The target is a Reelin domain-containing protein from the fungus Sistotremastrum. Its site, approached here by a helical minibinder of 93 residues, consists mainly of loops beside a partly hydrophobic helix. All structures and outcomes described here were predicted by computation, and none was measured.

Target sequence: MFSKIFITFIAAVAVTAQGIESGTLTQYTTIPSSFTCGDASGDGPVIAVSPDMLEEFGCGHTVTVFFGTGASATSATATIGQLDTGITSLGNIKGPIILFTALGATGPGPISVTWEP

Starting binder sequence: QLSSENYKEIISIIKTQFIKYDPPKKGETDDDVEKRINKFFNMFGVYSVAAQIAAKIDAAKSDAAKAALLALRDKIIDAAIENMKMYIEAQKQ

Predicted starting complex, target first:
Amino acid sequence: MFSKIFITFIAAVAVTAQGIESGTLTQYTTIPSSFTCGDASGDGPVIAVSPDMLEEFGCGHTVTVFFGTGASATSATATIGQLDTGITSLGNIKGPIILFTALGATGPGPISVTWEP
Amino acid sequence: QLSSENYKEIISIIKTQFIKYDPPKKGETDDDVEKRINKFFNMFGVYSVAAQIAAKIDAAKSDAAKAALLALRDKIIDAAIENMKMYIEAQKQ
Repeated sequence: MFSKIFITFIAAVAVTAQGIESGTLTQYTTIPSSFTCGDASGDGPVIAVSPDMLEEFGCGHTVTVFFGTGASATSATATIGQLDTGITSLGNIKGPIILFTALGATGPGPISVTWEP
Repeated sequence: QLSSENYKEIISIIKTQFIKYDPPKKGETDDDVEKRINKFFNMFGVYSVAAQIAAKIDAAKSDAAKAALLALRDKIIDAAIENMKMYIEAQKQ
């Protein structure tokens, strides 16, 4: 059934696009006195995201960040809490060195990550 | 909070360094100092990361796995202290 095969392929593409972002993680070079979202973070290190990502998910949203591929892949939770207007690619994020270390990586990046909002 | 001895140790080490690097000011209560510490620990996920690594250490199945996790814990503590120093300096101006 030709139509059934196309529907299945479209569904598989939709699954791969379900809120998985791809981009880089770069270390904060300057620590502000407070983040855009203030003290609202609590469930992992605060990451900076693009304006569109902050608007879409909001302050305090927990994400899972993935580093590496296959059986060696690592993950750590992080909190959306900082706006960075210099971030123009939707999948790019900035984070503290403790996030890199939790992922088994070293700063200052950039390192390739995916993340699930 | 978790009752894990590994968790308590990580938190204690970093709190001790925070107080050493940014000691109580004249007129500050213990509660005022704790509020400063809690702000930093929440912003940089110290509570969350400490709980996660402590749980992994507590669940380690072999001496080799435990040794690797203890090494990672030490790197996490060092990273948290580095972030702490940057944060405290940023608070001054």

At the start, Met43 and Phe44 in binder helix 2 lay against the target loops around Phe35, while Ser48 and Val49 in helix 3 met target Asp43 and Pro45. Binder helix 4 ran past target Thr101 and Ile97 toward Ile31. Each variant was made from the best design so far, called the incumbent, and compared with it.

E5P+L72H was predicted to boost binding greatly. Binder position 5, in helix 1, had no lasting target contact either way. In helix 4, Leu72 had rested against target Thr101, whereas His72 hydrogen-bonded to that residue's backbone, something a leucine side chain cannot do. This bond plausibly explained the gain, despite binder Ile76 losing contact with Thr101, though the edits were not tested apart. Both were carried forward in the new incumbent.

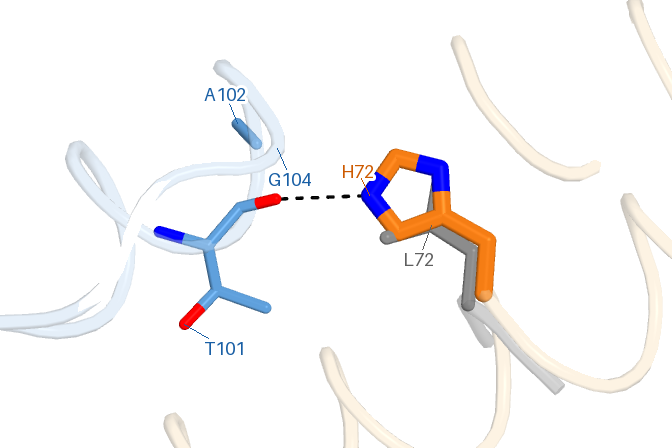
L72H is shown beside target Thr101, Ala102 and Gly104, with the old side chain gray, the new one orange and target residues blue. Only one of the repeated predictions is pictured each time, with dashes for its possible hydrogen bonds; the text follows the consensus of the predictions, so the two can differ.

F44Y+A90V was predicted to be harmless but no help. In helix 2, Tyr44 kept the ring contacts with target Phe35 and Pro96, and traded Ile31 for a hydrogen bond to the Pro32 backbone. Position 90, in helix 4, shifted from target Ile31 to Ser33. Losses elsewhere, including binder Lys39's bond to Ser33, may have offset the gains. The incumbent stayed.

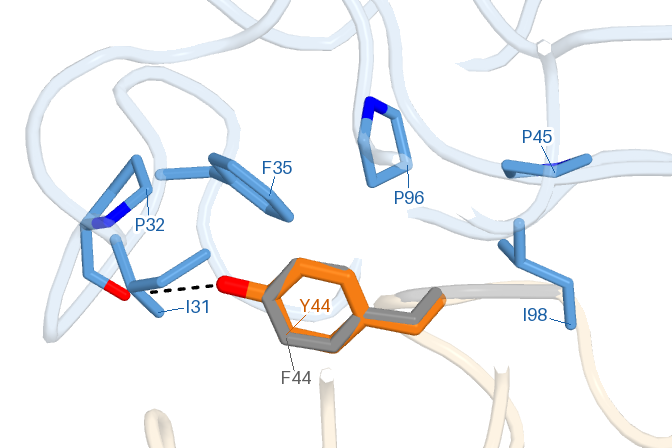
F44Y is shown with target Ile31, Pro32, Phe35 and Pro96.

S48G+H72L was predicted to diminish binding sharply. Binder Ser48 had hydrogen-bonded to target Asp43 and the Gly44 backbone, but glycine only grazed Asp43. The restored Leu72 gave up the bond to target Thr101. Polar contacts thus vanished from both helix 3 and helix 4, and either loss could have mattered.

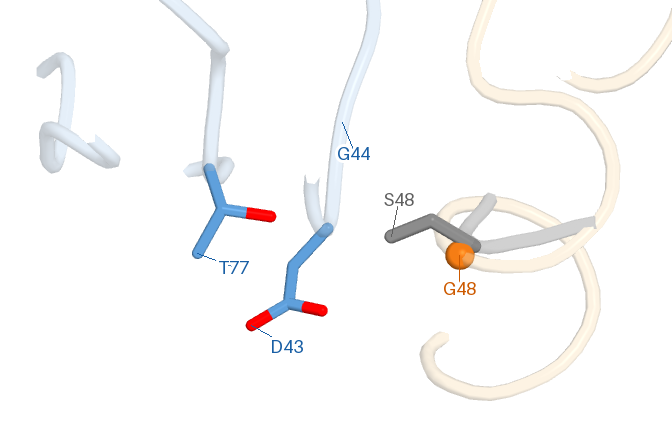
S48G is shown near target Asp43, Gly44 and Thr77.

For M43I+A79W, the predicted effect was very harmful. Binder Met43 had lain against target Ser34 and Phe35, its backbone bonded to that of Val46, while binder Ala79 fitted against target Ile97, Ile98 and Thr101. The variant could not be placed reliably on the target, so its contacts were unknown. Tryptophan may have been too large for alanine's space, or branched isoleucine may have disturbed the backbone pairing.

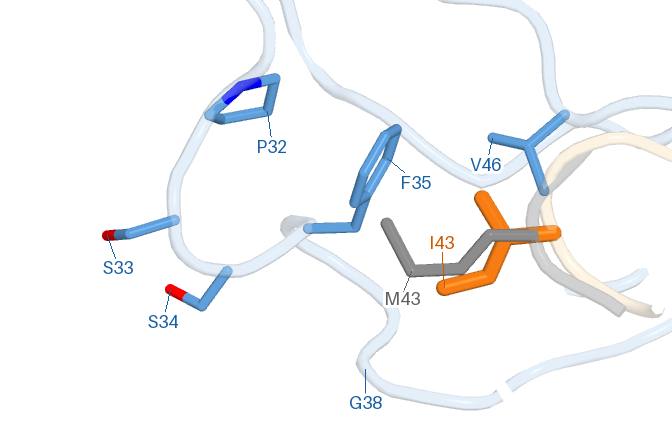
M43I is shown with target Ser34, Phe35 and Val46.

Q1N+H72L was predicted to diminish binding greatly. The binder's first residue made no persistent target contact in either form. Leu72 merely brushed target Thr101 where histidine had bonded to it, and binder Ala79 lost contact with target Ile98. Since the terminal edit lay outside the interface, the loss of histidine was the likelier cause.

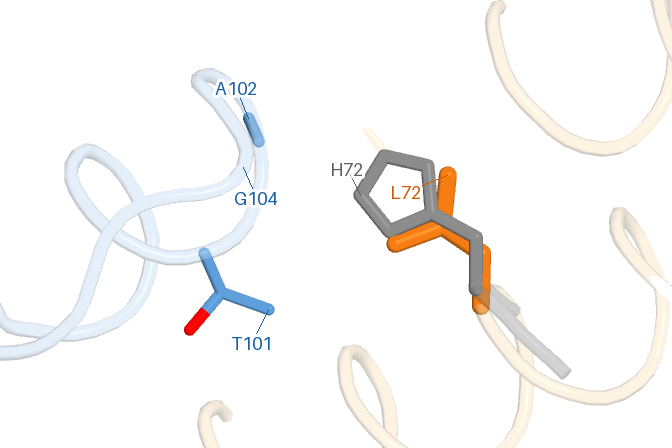
H72L is shown beside target Thr101, Ala102 and Gly104.

F44E+G45Q was predicted to be severely harmful. Binder Phe44 had nestled among target Ile31, Phe35 and Pro96, and Gly45, in the following binder loop, had skimmed target Gly44 and Pro45. No dependable bound arrangement emerged. Burying a charge among nonpolar groups is generally costly, and glutamine may have crowded a turn suited to glycine, but these effects could not be separated.

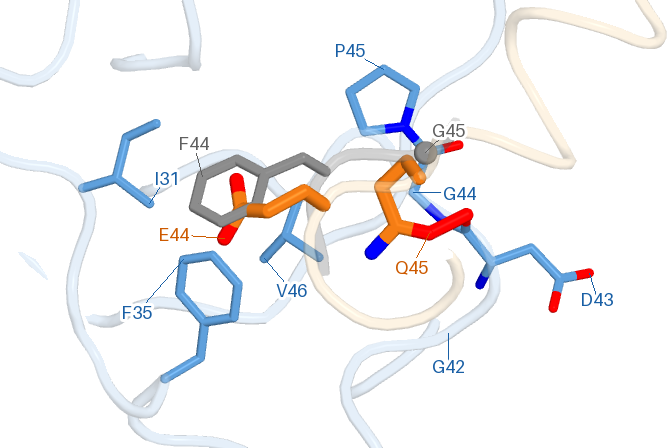
F44E+G45Q is shown with target Ile31, Phe35, Gly44 and Pro45.

With N83Y+M86F, predicted binding diminished steeply. In helix 4, Asn83 had hydrogen-bonded to the backbone of target Ile98; Tyr83 lay against Ile31 and Ile97 without that bond. Binder Phe86 touched Ile31 as methionine had. Some packing appeared elsewhere, but binder Ser48 lost its bond to target Asp43, and binder Ala79 left Ile98. The bulky rings may have shifted how the binder sat.

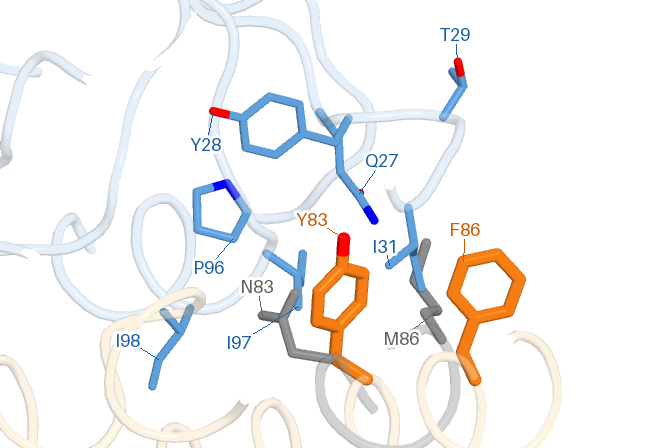
N83Y+M86F is shown with target Ile31, Pro96, Ile97 and Ile98.

K39E+H72R was predicted to be harmful. Binder Lys39, in helix 2, had bonded to the backbone of target Ser33, while glutamate found no stable partner. Arg72 reached target Gly104 instead of bonding to Thr101, suggesting that hydrogen-bonding ability was not enough without suitable geometry. The binder gained bonds to target Ser75 and Thr77 but lost those to Val46 and Asp43.

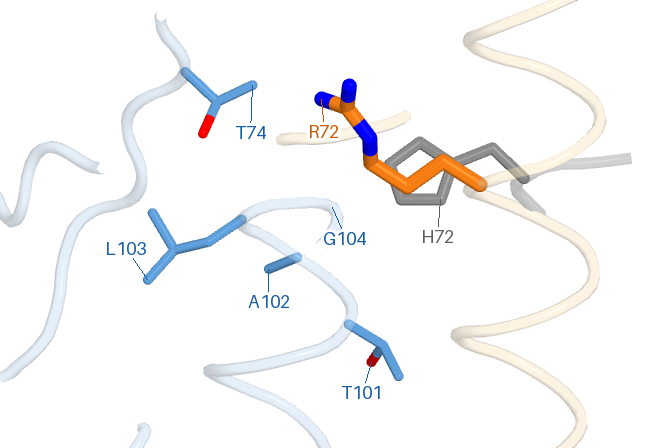
H72R is shown near target Thr101, Ala102 and Gly104.

M43Y+H72T was predicted to diminish binding. Binder Tyr43 preserved methionine's contacts, including the backbone pairing with target Val46, and added Gly38. Thr72, perhaps too short to reach target Thr101, made no steady contact. Binder Lys39 also lost target Ser33, and binder Asn83 lost Ile97. The contacts pointed more toward position 72, without clearing the tyrosine.

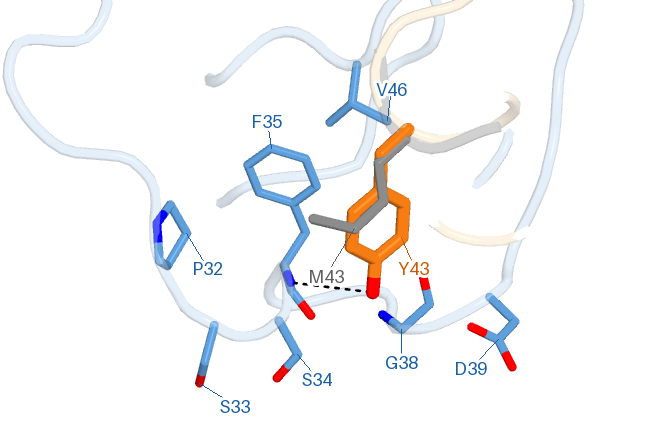
M43Y is shown with target Ser34, Phe35, Gly38 and Val46.

L2N+N83D was predicted to boost binding. Position 2, in the binder's opening loop, stayed out of the interface. Asp83 kept asparagine's bond to the target Ile98 backbone, added a bond to the Ile97 backbone and touched Pro96. These isoleucines begin a target helix, where free backbone NH groups and a partial positive charge typically welcome a carboxylate. Such helix capping was the likely benefit, although the edits came together. Both joined the incumbent.

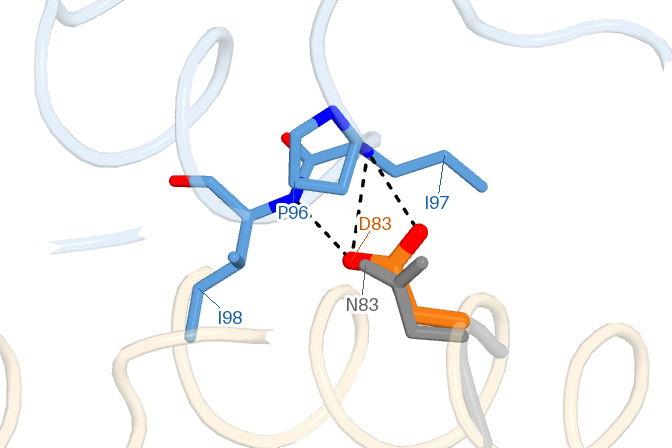
N83D is shown beside target Pro96, Ile97 and Ile98.

K39H+S48Q left predicted binding about the same. Binder His39 hydrogen-bonded to target Asp39, replacing lysine's bond to the Ser33 backbone. Binder Gln48 still touched target Asp43 but lacked serine's hydrogen bond. These positions seemed to tolerate some polar substitution, unless a gain at one masked a loss at the other. Neither edit was kept.

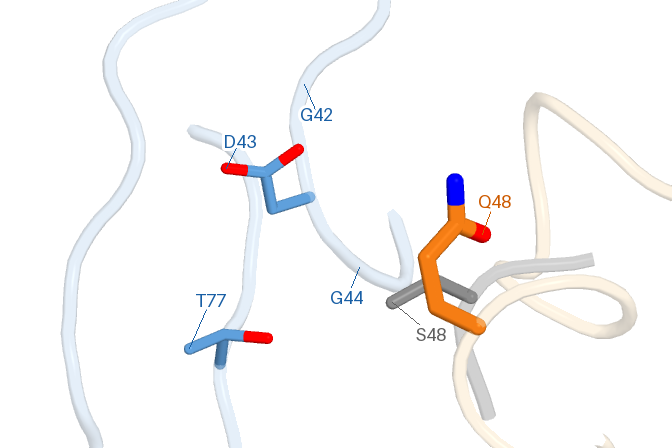
S48Q is shown with target Gly42, Asp43, Gly44 and Thr77.

M43K+D83Y was predicted to be highly harmful. Binder Met43 had contacted target Phe35 and Val46, and Asp83 had bonded to the start of the target helix. The variant's placement was too uncertain to read new contacts. Lysine may have brought an unwelcome charge beside Phe35, while tyrosine could not supply the compact carboxylate.

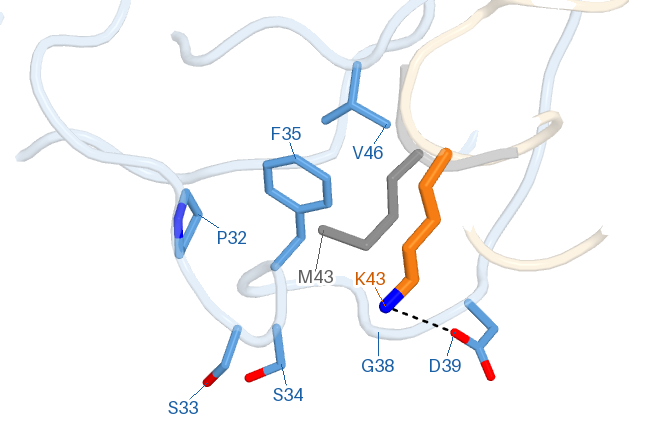
M43K is shown near target Phe35, Asp39 and Val46.

Predicted binding diminished greatly with V49A+I76Q. Binder Val49 had spanned target Pro45 and Ile98, but alanine reached only Ile98. In helix 4, Ile76 had also touched Ile98, whereas Gln76 lay against Thr101. Binder His72 lost its bond to Thr101, and binder Ala79 lost both Ile98 and Thr101. Thinning the hydrophobic cover around Ile98 may have loosened the neighboring contacts.

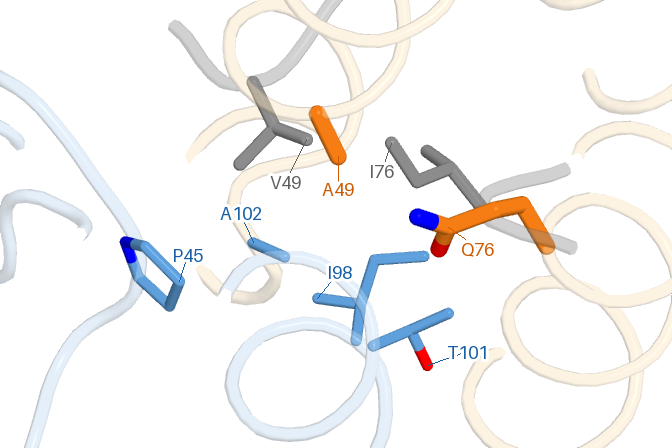
V49A+I76Q is shown with target Pro45, Ile98, Thr101 and Ala102.

M43E+F44E was predicted to be harmful. Binder Glu43 retained contact with target Phe35 and the backbone pairing with Val46, but sat near the likewise negative target Asp39. Binder Glu44 only skimmed target Pro45, Pro96 and Ile98, where phenylalanine had pressed against Ile31 and Pro96. Charge repulsion and lost aromatic packing were both reasonable explanations.

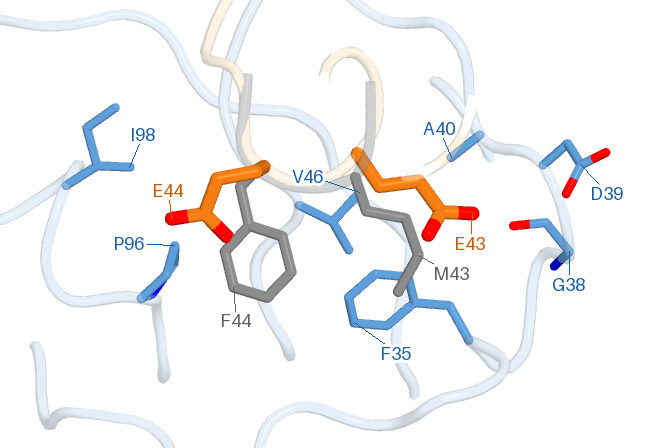
M43E+F44E is shown with target Phe35, Asp39, Val46 and Pro96.

H72M+A79V was predicted to diminish binding. Binder His72 had bonded to target Thr101 and touched Ala102, while methionine made only glancing contact with Thr101. Binder Val79 kept alanine's partners, target Ile97, Ile98 and Thr101, although binder Ile76 lost Ile98. The missing bond fitted the earlier pattern at position 72, but valine's extra bulk could also have contributed.

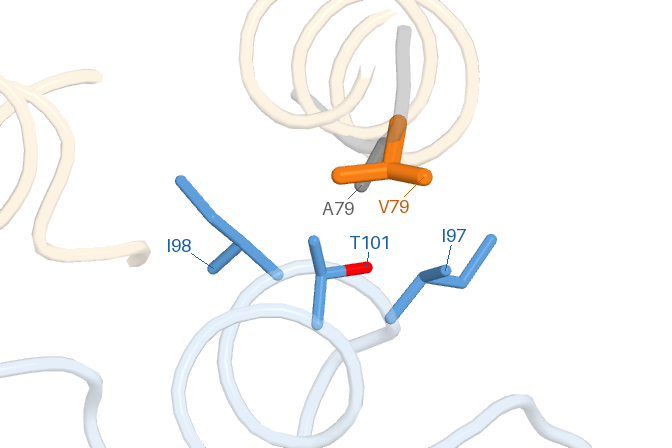
A79V is shown beside target Ile97, Ile98 and Thr101.

For K39S+D83L, the predicted effect was harmful. Binder Ser39 had no lasting contact in place of lysine's bond to target Ser33. Leu83 lay against target Ile31, Pro96 and Ile98 but could not reproduce aspartate's hydrogen bonds, and binder Ala79 lost Ile98. Nonpolar packing seemed a poor substitute for capping the helix, though the serine may have shared the cost.

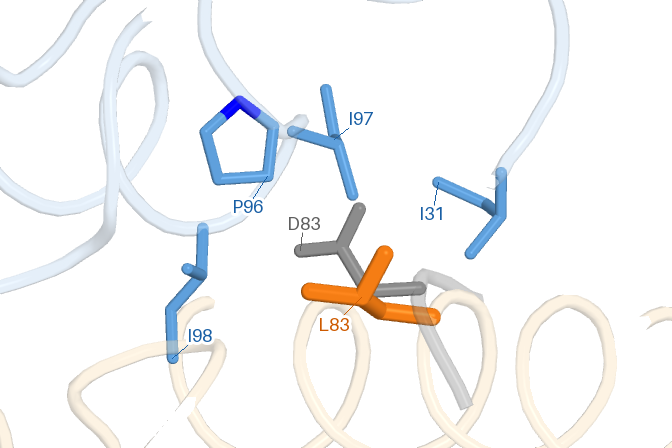
D83L is shown with target Ile31, Pro96, Ile97 and Ile98.

A80R+D83E was predicted to diminish binding severely. In helix 4, Ala80 had lightly touched target Ile98, next to Asp83's backbone bonds. The variant had no trustworthy modelled position, so new contacts could not explain the result. Glutamate kept the charge but may have been too long for the cap, or arginine may have crowded the interface.

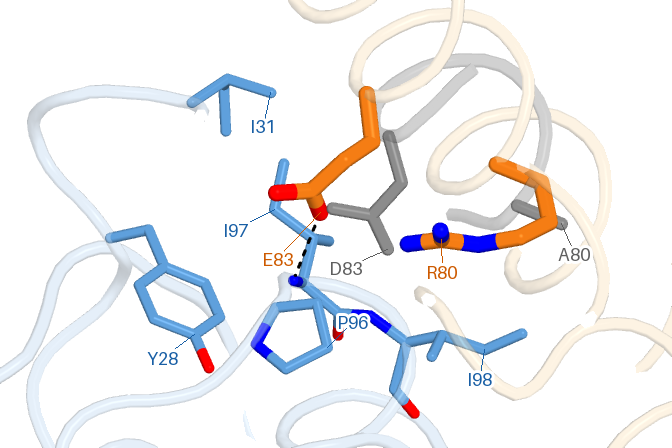
A80R+D83E is shown near target Tyr28, Pro96, Ile97 and Ile98.

The best design overall carried L2N+E5P+L72H+N83D, which together were predicted to boost binding greatly over the start.

Final binder sequence: QNSSPNYKEIISIIKTQFIKYDPPKKGETDDDVEKRINKFFNMFGVYSVAAQIAAKIDAAKSDAAKAALLAHRDKIIDAAIEDMKMYIEAQKQ

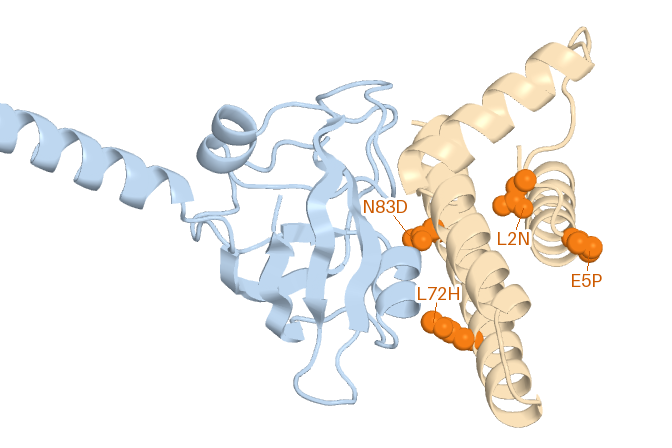
The whole final complex is shown with the target pale blue, the binder pale orange and the side chains changed by L2N+E5P+L72H+N83D as orange spheres.

For this target, the predictions favor a binder that hydrogen-bonds to backbone at both ends of the site's helix. Aspartate suits binder position 83, facing target Ile97 and Ile98, and histidine suits position 72, facing target Thr101. Between them, the favored surface is nonpolar and closely fitted, with binder Val49 and Ile76 covering Ile98 and small residues at 79 and 80. At the target loops, the predictions favor a nonpolar residue such as methionine at binder 43, its backbone paired with target Val46, and an aromatic ring at binder 44 against target Pro96. Binder positions 39 and 48 appear to accept some polar alternatives, while 2 and 5 have no evident interface role.

Because the edits came in pairs, the cautions are inferences. The predictions disfavor replacing binder His72, putting longer or nonpolar side chains at 83, adding charge at 43 or 44, adding bulk at 79 or 80, and weakening the hydrophobic packing of positions 49 and 76.